The site on dihydrolipoyl dehydrogenase posed a problem of mixed chemistry. Nonpolar side chains on its strands and helices lay beside loops with exposed backbone groups, and a binder had to cover the former while giving the latter hydrogen-bonding partners in place of water.

Target sequence: MGLTEAQAQEKGLEVQVGKFPFTALGKAQVLAETAGFVKIVGDGKSGQILGVHIIGPRATDLIAVGGLAVELKASMEQLAETIFAHPTISEAVKEAAEDFLGRAIHLPQRKG

The starting binder, a miniprotein of three helices: SYRRRFYRYVGRFYRLDRRIYRLWKKRDKRKIYKVYRKIDRLSRKAQKSLPKLFNKVLDELMQ

Predicted structure:
């Protein structure tokens, strides 16, 4: 929901992304529905959330948080500091924001 | 073959993402929700039937 990475780049924005695969959450492995990811597109200067993209078996349930963040023009820091119930799959949204900020603990994401 | 199915899945998810963008711009809430239901169903099908292939699809889409 919101801008893709490519669409934000086409608008001339300084784009940064955060990513988090569901397989990196211990709770997702318990549920046996581990395939999927969250990718958050943000403004690299301001940290404003420009788009949230979710693929996976729970995308319908999870996208509401991303949609709200985009509509409110929330910052990546605000999303990362939001209290998420633990343990939940919705924590992947928080973890993708942490990855954007360079604070990912469970998945050392490198540019591909 | 895995290669043909790989590109088919990548293409389907990519087209669904572009459709979400167009619907989001038009503020068509009901149709956006339907597209996320398709993403959910497609993801469940792919993980159940072809989990190793789906992991590769996700890696491609995440890049």
């Amino acid at each position: 929901m919101g801008l893709t990475e490519a669409q934000a780049q086409e608008k001339g924005l300084e784009v940064q992304v955060g990513k988090f695969p569901f397989t990196a959450l211990g709770k997702a492995q318990v549920l046996a529905e581990t395939a999927g990811f969250v990718k958050i597109v943000g403004d690299g200067k301001s940290g404003q959330i420009l788009g949230v993209h979710i693929i996976g078996p729970r995308a319908t349930d999870l996208i509401a948080v991303g949609g709200l963040a985009v509509e409110l023009k929330a910052s990546m820091e605000q999303l990362a500091e939001t209290i998420f119930a633990h343990p939940t799959i919705s924590e992947a949204v928080k973890e993708a924001a942490e990855d954007f900020l360079g604070r990912a603990i469970h998945l050392p994401q490198r540019k591909g | 073959s895995y290669r043909r199915r790989f590109y088919r899945y990548v293409g389907r998810f990519y087209r669904l993402d572009r459709r979400i963008y167009r619907l989001w711009k038009k503020r068509d809430k009901r149709k956006i929700y339907k597209v996320y239901r398709k993403i959910d169903r497609l993801s469940r099908k792919a993980q159940k039937s072809l989990p190793k292939l789906f992991n590769k699809v996700l890696d491609e889409l995440m890049q």

No binder described here was made or assayed; structures and binding effects alike were predictions. Each step mutated the incumbent, the best binder up to that point.

## Step 1: position 36

Tyr36→Gln replaced a second-helix residue that hydrogen-bonded to the target's Met1 backbone and Thr60 and lay against Ala59 and Ile63. Predicted binding stayed about level, and the incumbent was retained. Glutamine kept the Thr60, Ala59 and Ile63 contacts and bonded to the Ile54 backbone instead of Met1. One polar partner apparently substituted for another, making the ring dispensable.

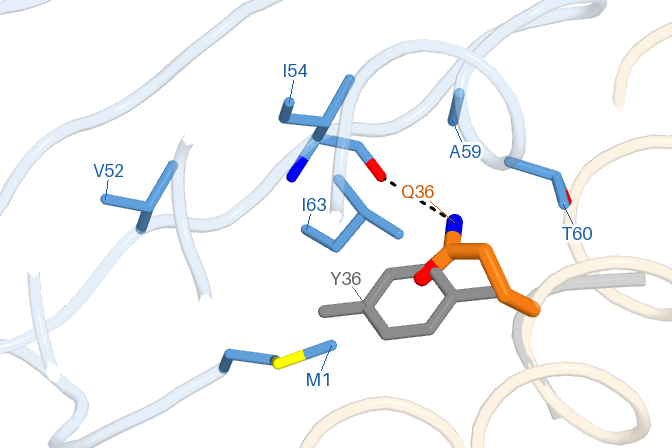
Tyr36→Gln near target Met1, Ile54, Ala59, Thr60 and Ile63, with the old side chain gray, the new one orange and target residues blue. Here and below, any dashes link polar atoms that lie close in one sampled model; some don't hold up in repeat predictions, and the text doesn't count them.

## Step 2: positions 39 and 62

Ile39→Arg and Met62→Arg were made together. Ile39 touched target Ile55, while Met62, on the third helix, rested against Lys19, Pro21 and Phe37. The pair sharply lowered predicted affinity and was discarded. No reliable binding geometry emerged. Charges probably suited these largely nonpolar contacts poorly, though either mutation could have been responsible.

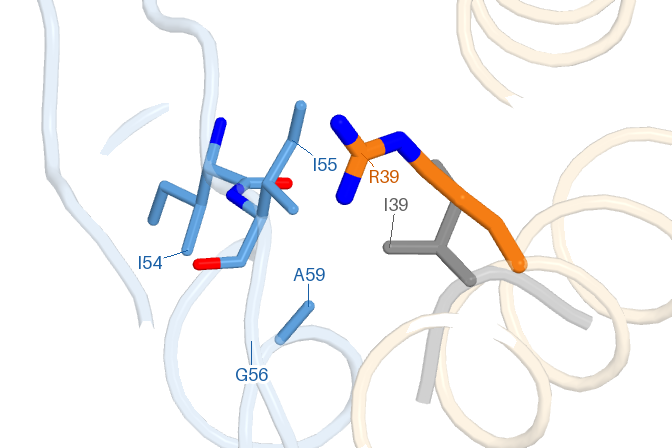
Ile39→Arg, laid onto the earlier pose, near target Ile54, Ile55, Gly56 and Ala59.

## Step 3: position 17

Asp17→Leu removed a first-helix carboxylate that hydrogen-bonded to target His53. It strengthened the modelled association, and the variant became the incumbent. Leucine settled against target Ile55. Covering that hydrocarbon was probably worth more than the lost bond, especially as aspartate is costly to strip of water.

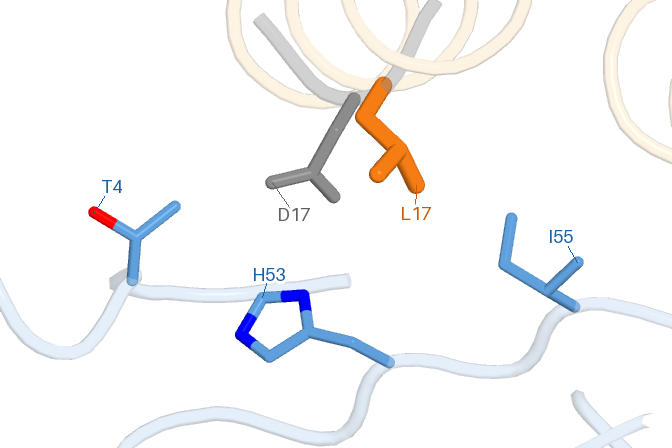
Asp17→Leu near target Thr4, His53 and Ile55.

## Step 4: positions 14 and 58

Tyr14→Arg changed a residue with no persistent target contact, and Leu58→Thr one that touched target Ala35, Gly36, Phe37 and Ile55. Together they made a binder predicted to be superior to the incumbent, and both were kept. Arg14 also stayed clear of the target. Thr58 remained against Gly36 and Phe37 and hydrogen-bonded to the Gly36 backbone. Satisfying that backbone may have helped, but neither mutation was isolated.

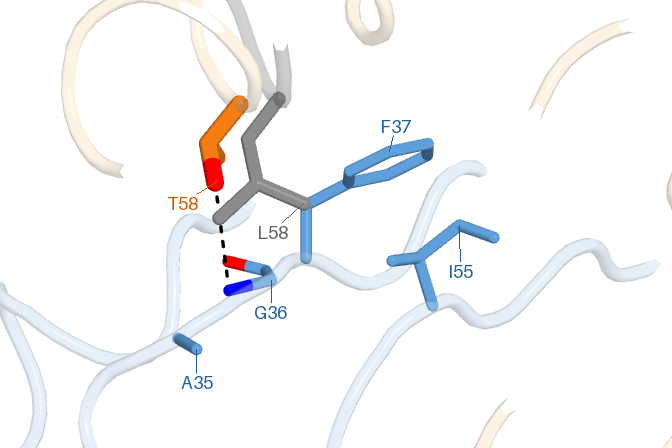
Leu58→Thr near target Ala35, Gly36, Phe37 and Ile55.

## Step 5: position 17

Leu17→Met exchanged the residue lying on target Ile55 for an unbranched one. This tended to leave computed binding alone, so leucine stayed. Methionine made the same contact, suggesting that nonpolar character mattered more than exact shape.

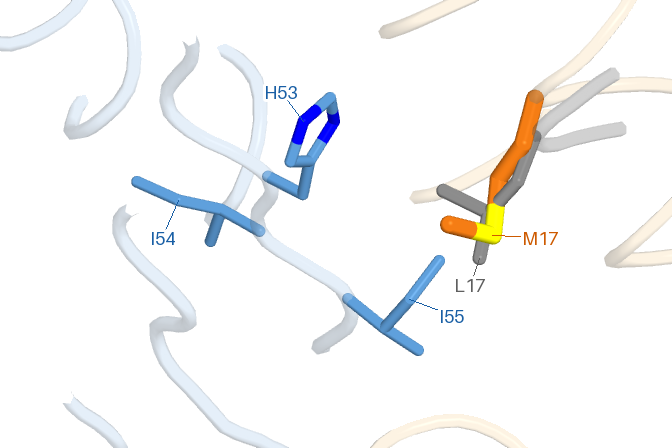
Leu17→Met near target His53, Ile54 and Ile55.

## Step 6: positions 28 and 55

Asp28→Asn altered a loop residue without a stable target contact, and Asn55→Met a third-helix residue that only grazed target Thr23. Predicted binding rose, and both were carried forward. Asn28 gained no partner, whereas Met55 reached the target's Thr23, Thr34 and Ala35. The binder's Phe54 picked up target Ile55, while Thr58 lost its hydrogen bond. Extra nonpolar coverage was a plausible cause, although the altered charge could also have contributed.

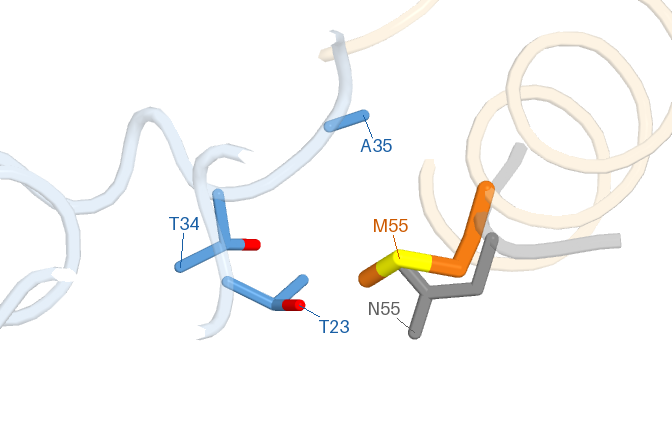
Asn55→Met near target Thr23, Thr34 and Ala35.

## Step 7: positions 13 and 62

Phe13→Trp enlarged a ring resting on target Ile55, while Met62→Ile branched the side chain lying across Lys19, Pro21 and Phe37. Introducing both greatly reduced predicted affinity, and neither was kept. The variant could not be placed with confidence. Both replacements were hydrophobic, so a mismatch of shape at one or both positions seemed likely.

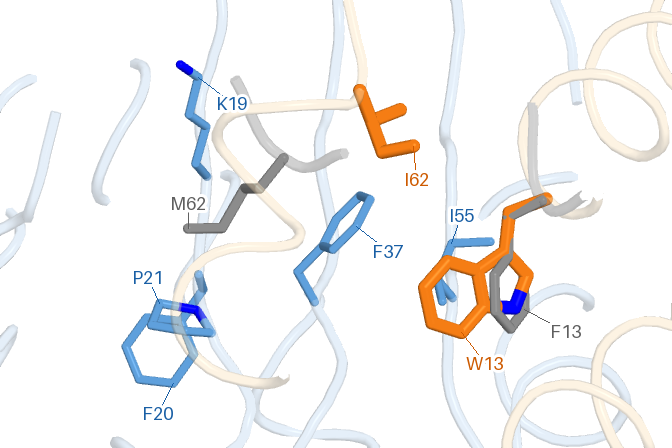
Met62→Ile and Phe13→Trp, laid onto the earlier pose, near target Lys19, Pro21, Phe37 and Ile55.

## Step 8: positions 24 and 47

Trp24→Leu and Gln47→Val came together. Trp24 covered target Met1, Gly2 and Val70, and Gln47 hydrogen-bonded to the Ala35 backbone. Relative to the incumbent, they severely weakened the modelled association and were dropped. No dependable complex was obtained. Leucine offered less surface and valine no polar group, and either loss might have sufficed.

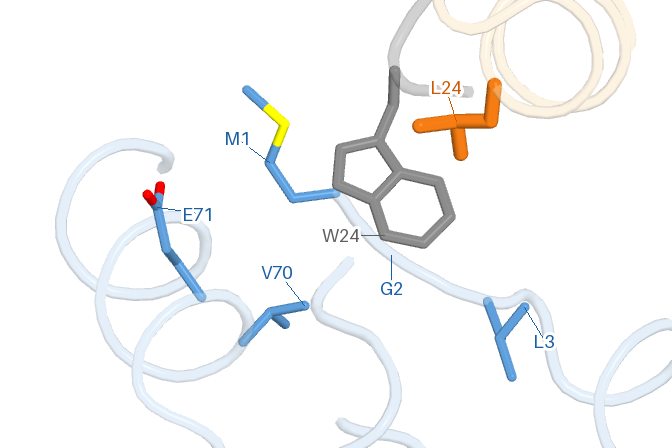
Trp24→Leu near target Met1, Gly2, Leu3 and Val70.

## Step 9: position 21

Tyr21→Arg replaced a first-helix ring lying against target Leu3 and Gln7. The variant was predicted to be on par with the incumbent, and tyrosine remained. Arginine lay along Thr4 and Gln7, and the binder's Lys29 gained a salt bridge to target Glu71, while Tyr36 lost its bond to Met1. This partly polar patch seemed to accept a long charged chain, with gains and losses balancing.

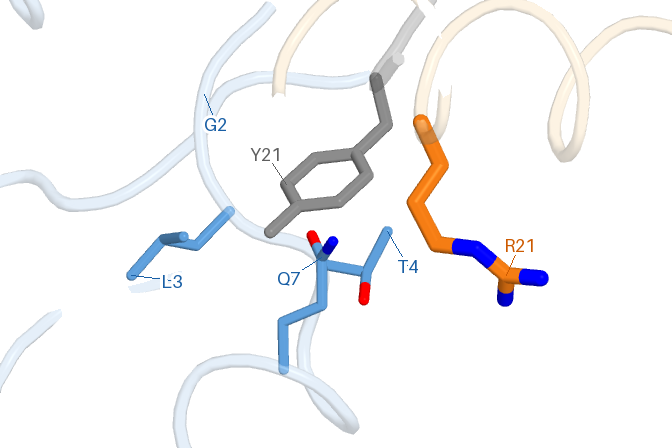
Tyr21→Arg near target Leu3, Thr4 and Gln7.

## Step 10: position 43

Ser43→Ala deleted a second-helix hydroxyl. The serine sat against target Gly56 and Pro57 and hydrogen-bonded to the Gly56 backbone. Computed binding worsened greatly, and the mutation was rejected. Alanine merely touched Gly56. The binder's Tyr36, Arg37 and Asp40 lost hydrogen bonds to target Thr60, and its Arg44 came near the like-charged target Arg58. The hydroxyl probably held this whole stretch of helix in register.

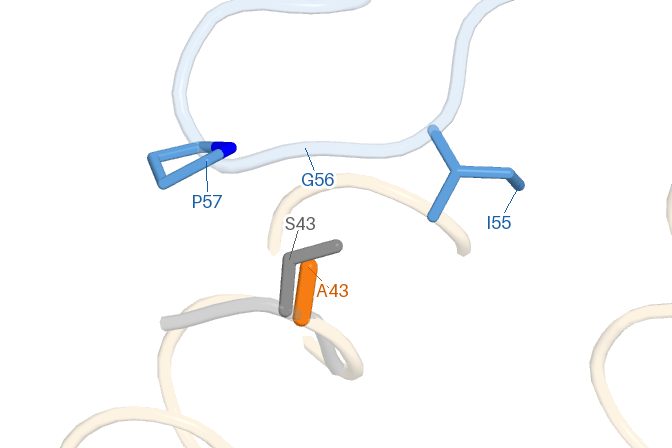
Ser43→Ala near target Ile55, Gly56 and Pro57.

## Step 11: position 61

Leu61→Ile put an isomer in place of a third-helix residue touching target Phe37. Predicted binding dropped steeply, so leucine was retained. Isoleucine still touched Phe37, and the contacts did not explain the loss. Branching beside the backbone may have disturbed the helix or its fit.

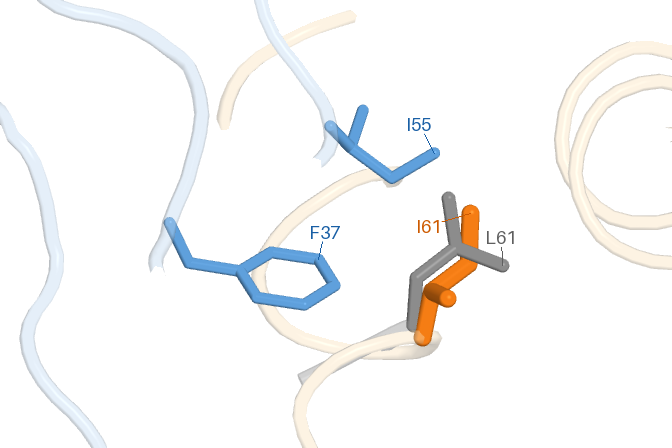
Leu61→Ile near target Phe37 and Ile55.

## Step 12: position 50

Leu50→Asp changed a residue in the loop before the third helix that had no lasting target contact. It raised predicted affinity and gave a new incumbent. Aspartate likewise stayed off the target, but the binder's Gln47 gained a hydrogen bond to target Thr34, while Met55 left Thr23. The effect was presumably indirect, perhaps through the conformation of the loop.

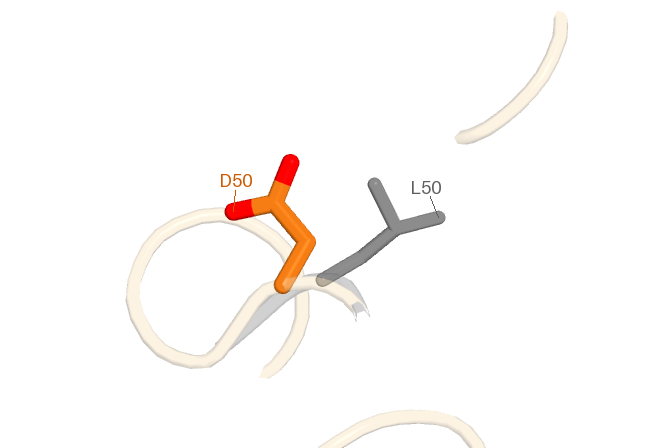
Leu50→Asp, with no target residue close enough to be drawn.

## Step 13: positions 36 and 62

Tyr36→Phe removed the hydroxyl from the residue bonded to the target's Met1 backbone, and Met62→Arg again replaced the side chain on Lys19, Pro21 and Phe37. The modelled association weakened drastically, and the incumbent stood. No credible pose was found. Arg62 was suspect, having also appeared in step 2, but phenylalanine, unlike glutamine in step 1, could not offer a side-chain hydrogen bond either.

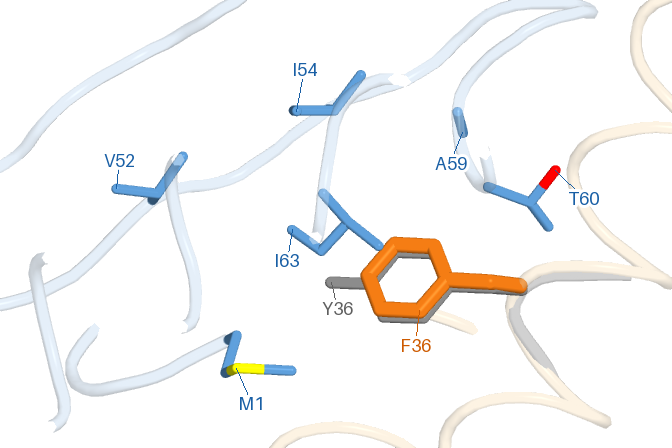
Tyr36→Phe near target Met1, Ala59, Thr60 and Ile63.

## Step 14: position 17

Leu17→Pro altered the first helix where it met target Ile55. The variant was predicted to be far inferior to the incumbent and was set aside. Proline only brushed target Thr4 and His53, and the binder's Tyr36 slipped off Ala59. Lacking both an amide hydrogen and the reach of leucine or methionine, proline probably distorted the helix while giving up the Ile55 contact.

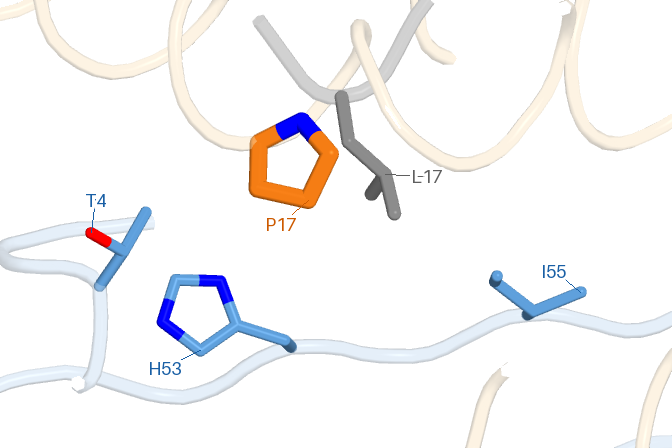
Leu17→Pro near target Thr4, His53 and Ile55.

## Step 15: positions 20 and 54

Ile20→Met changed a residue that scarcely reached target Met1, and Phe54→Leu shrank one spanning target Ala35 and Ile55. The combination made computed binding much worse and was not kept. Its placement on the target was uncertain. Leucine may have been too short to span both partners, though Met20 could have disturbed the binder's own packing.

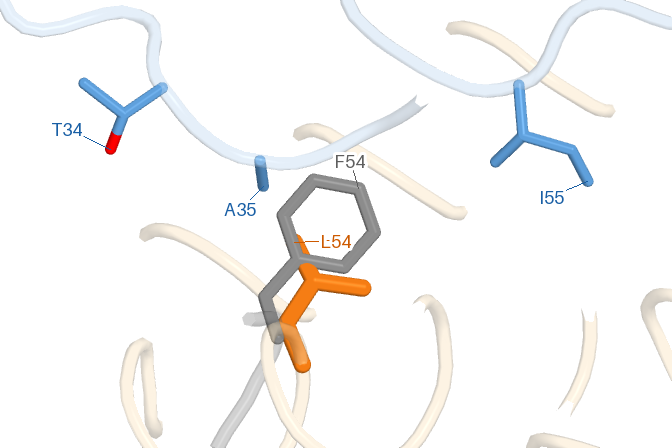
Phe54→Leu near target Thr34, Ala35 and Ile55.

## Step 16: positions 21 and 54

Tyr21→Lys replaced the ring on target Leu3 and Gln7, and Phe54→Leu again replaced the ring on Ala35 and Ile55. Predicted binding fell sharply, leaving the incumbent in place. Lys21 lay along Thr4 and Gln7, much as the tolerated arginine had. Leu54 kept Ala35 but lost Ile55, and the binder's Arg27 lost its salt bridge to target Glu71. With step 15, this pointed toward Leu54, although it was never tried alone.

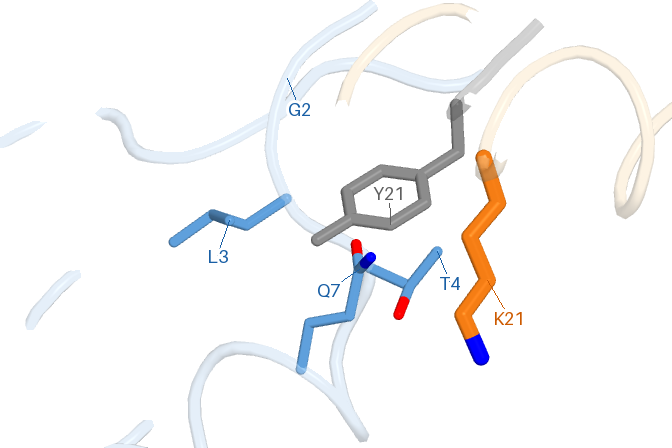
Tyr21→Lys near target Leu3, Thr4 and Gln7.

## The resulting binder

The best design, from step 12, carried Tyr14→Arg, Asp17→Leu, Asp28→Asn, Leu50→Asp, Asn55→Met and Leu58→Thr. It was predicted to bind far better than the starting binder, with a confidently modelled interface.

Final sequence: SYRRRFYRYVGRFRRLLRRIYRLWKKRNKRKIYKVYRKIDRLSRKAQKSDPKLFMKVTDELMQ

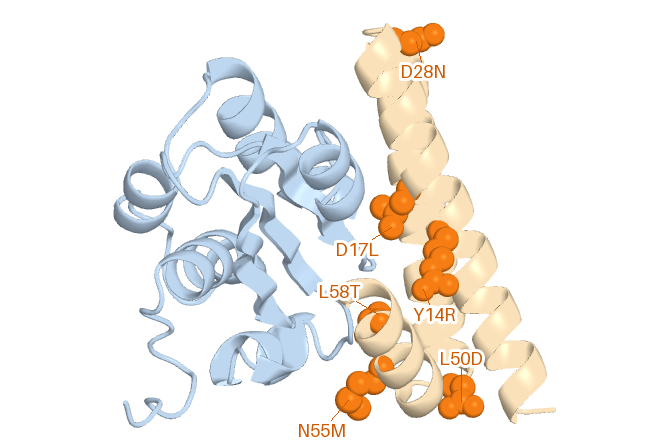
The final complex, with the target pale blue, the binder pale orange and side chains differing from the start as orange spheres.

## What the target wanted

The predictions favored nonpolar coverage of target Ile55, supplied by the binder's Phe13, Ile39, Phe54 and a leucine or methionine at position 17. The binder's Leu61 and Met62 covered target Phe37, and Trp24 covered the target's N-terminus. The case for Phe13, Trp24, Ile39, Phe54 and Met62 rested on their contacts and on paired mutations only.

Against the target's backbone, the predictions favored hydrogen-bonding side chains: most clearly Ser43 at Gly56, supported by Asp40 at Ala59 and Thr60 and by Gln47 at Thr34 and Ala35. Binder position 36 accepted tyrosine or glutamine, position 21 accepted tyrosine or arginine, and position 50, off the interface, preferred aspartate to leucine.

The predictions argued against removing the Ser43 hydroxyl, putting proline at position 17 or isoleucine at 61, and, less conclusively, shrinking Phe54 or replacing Met62 with a charged or branched residue.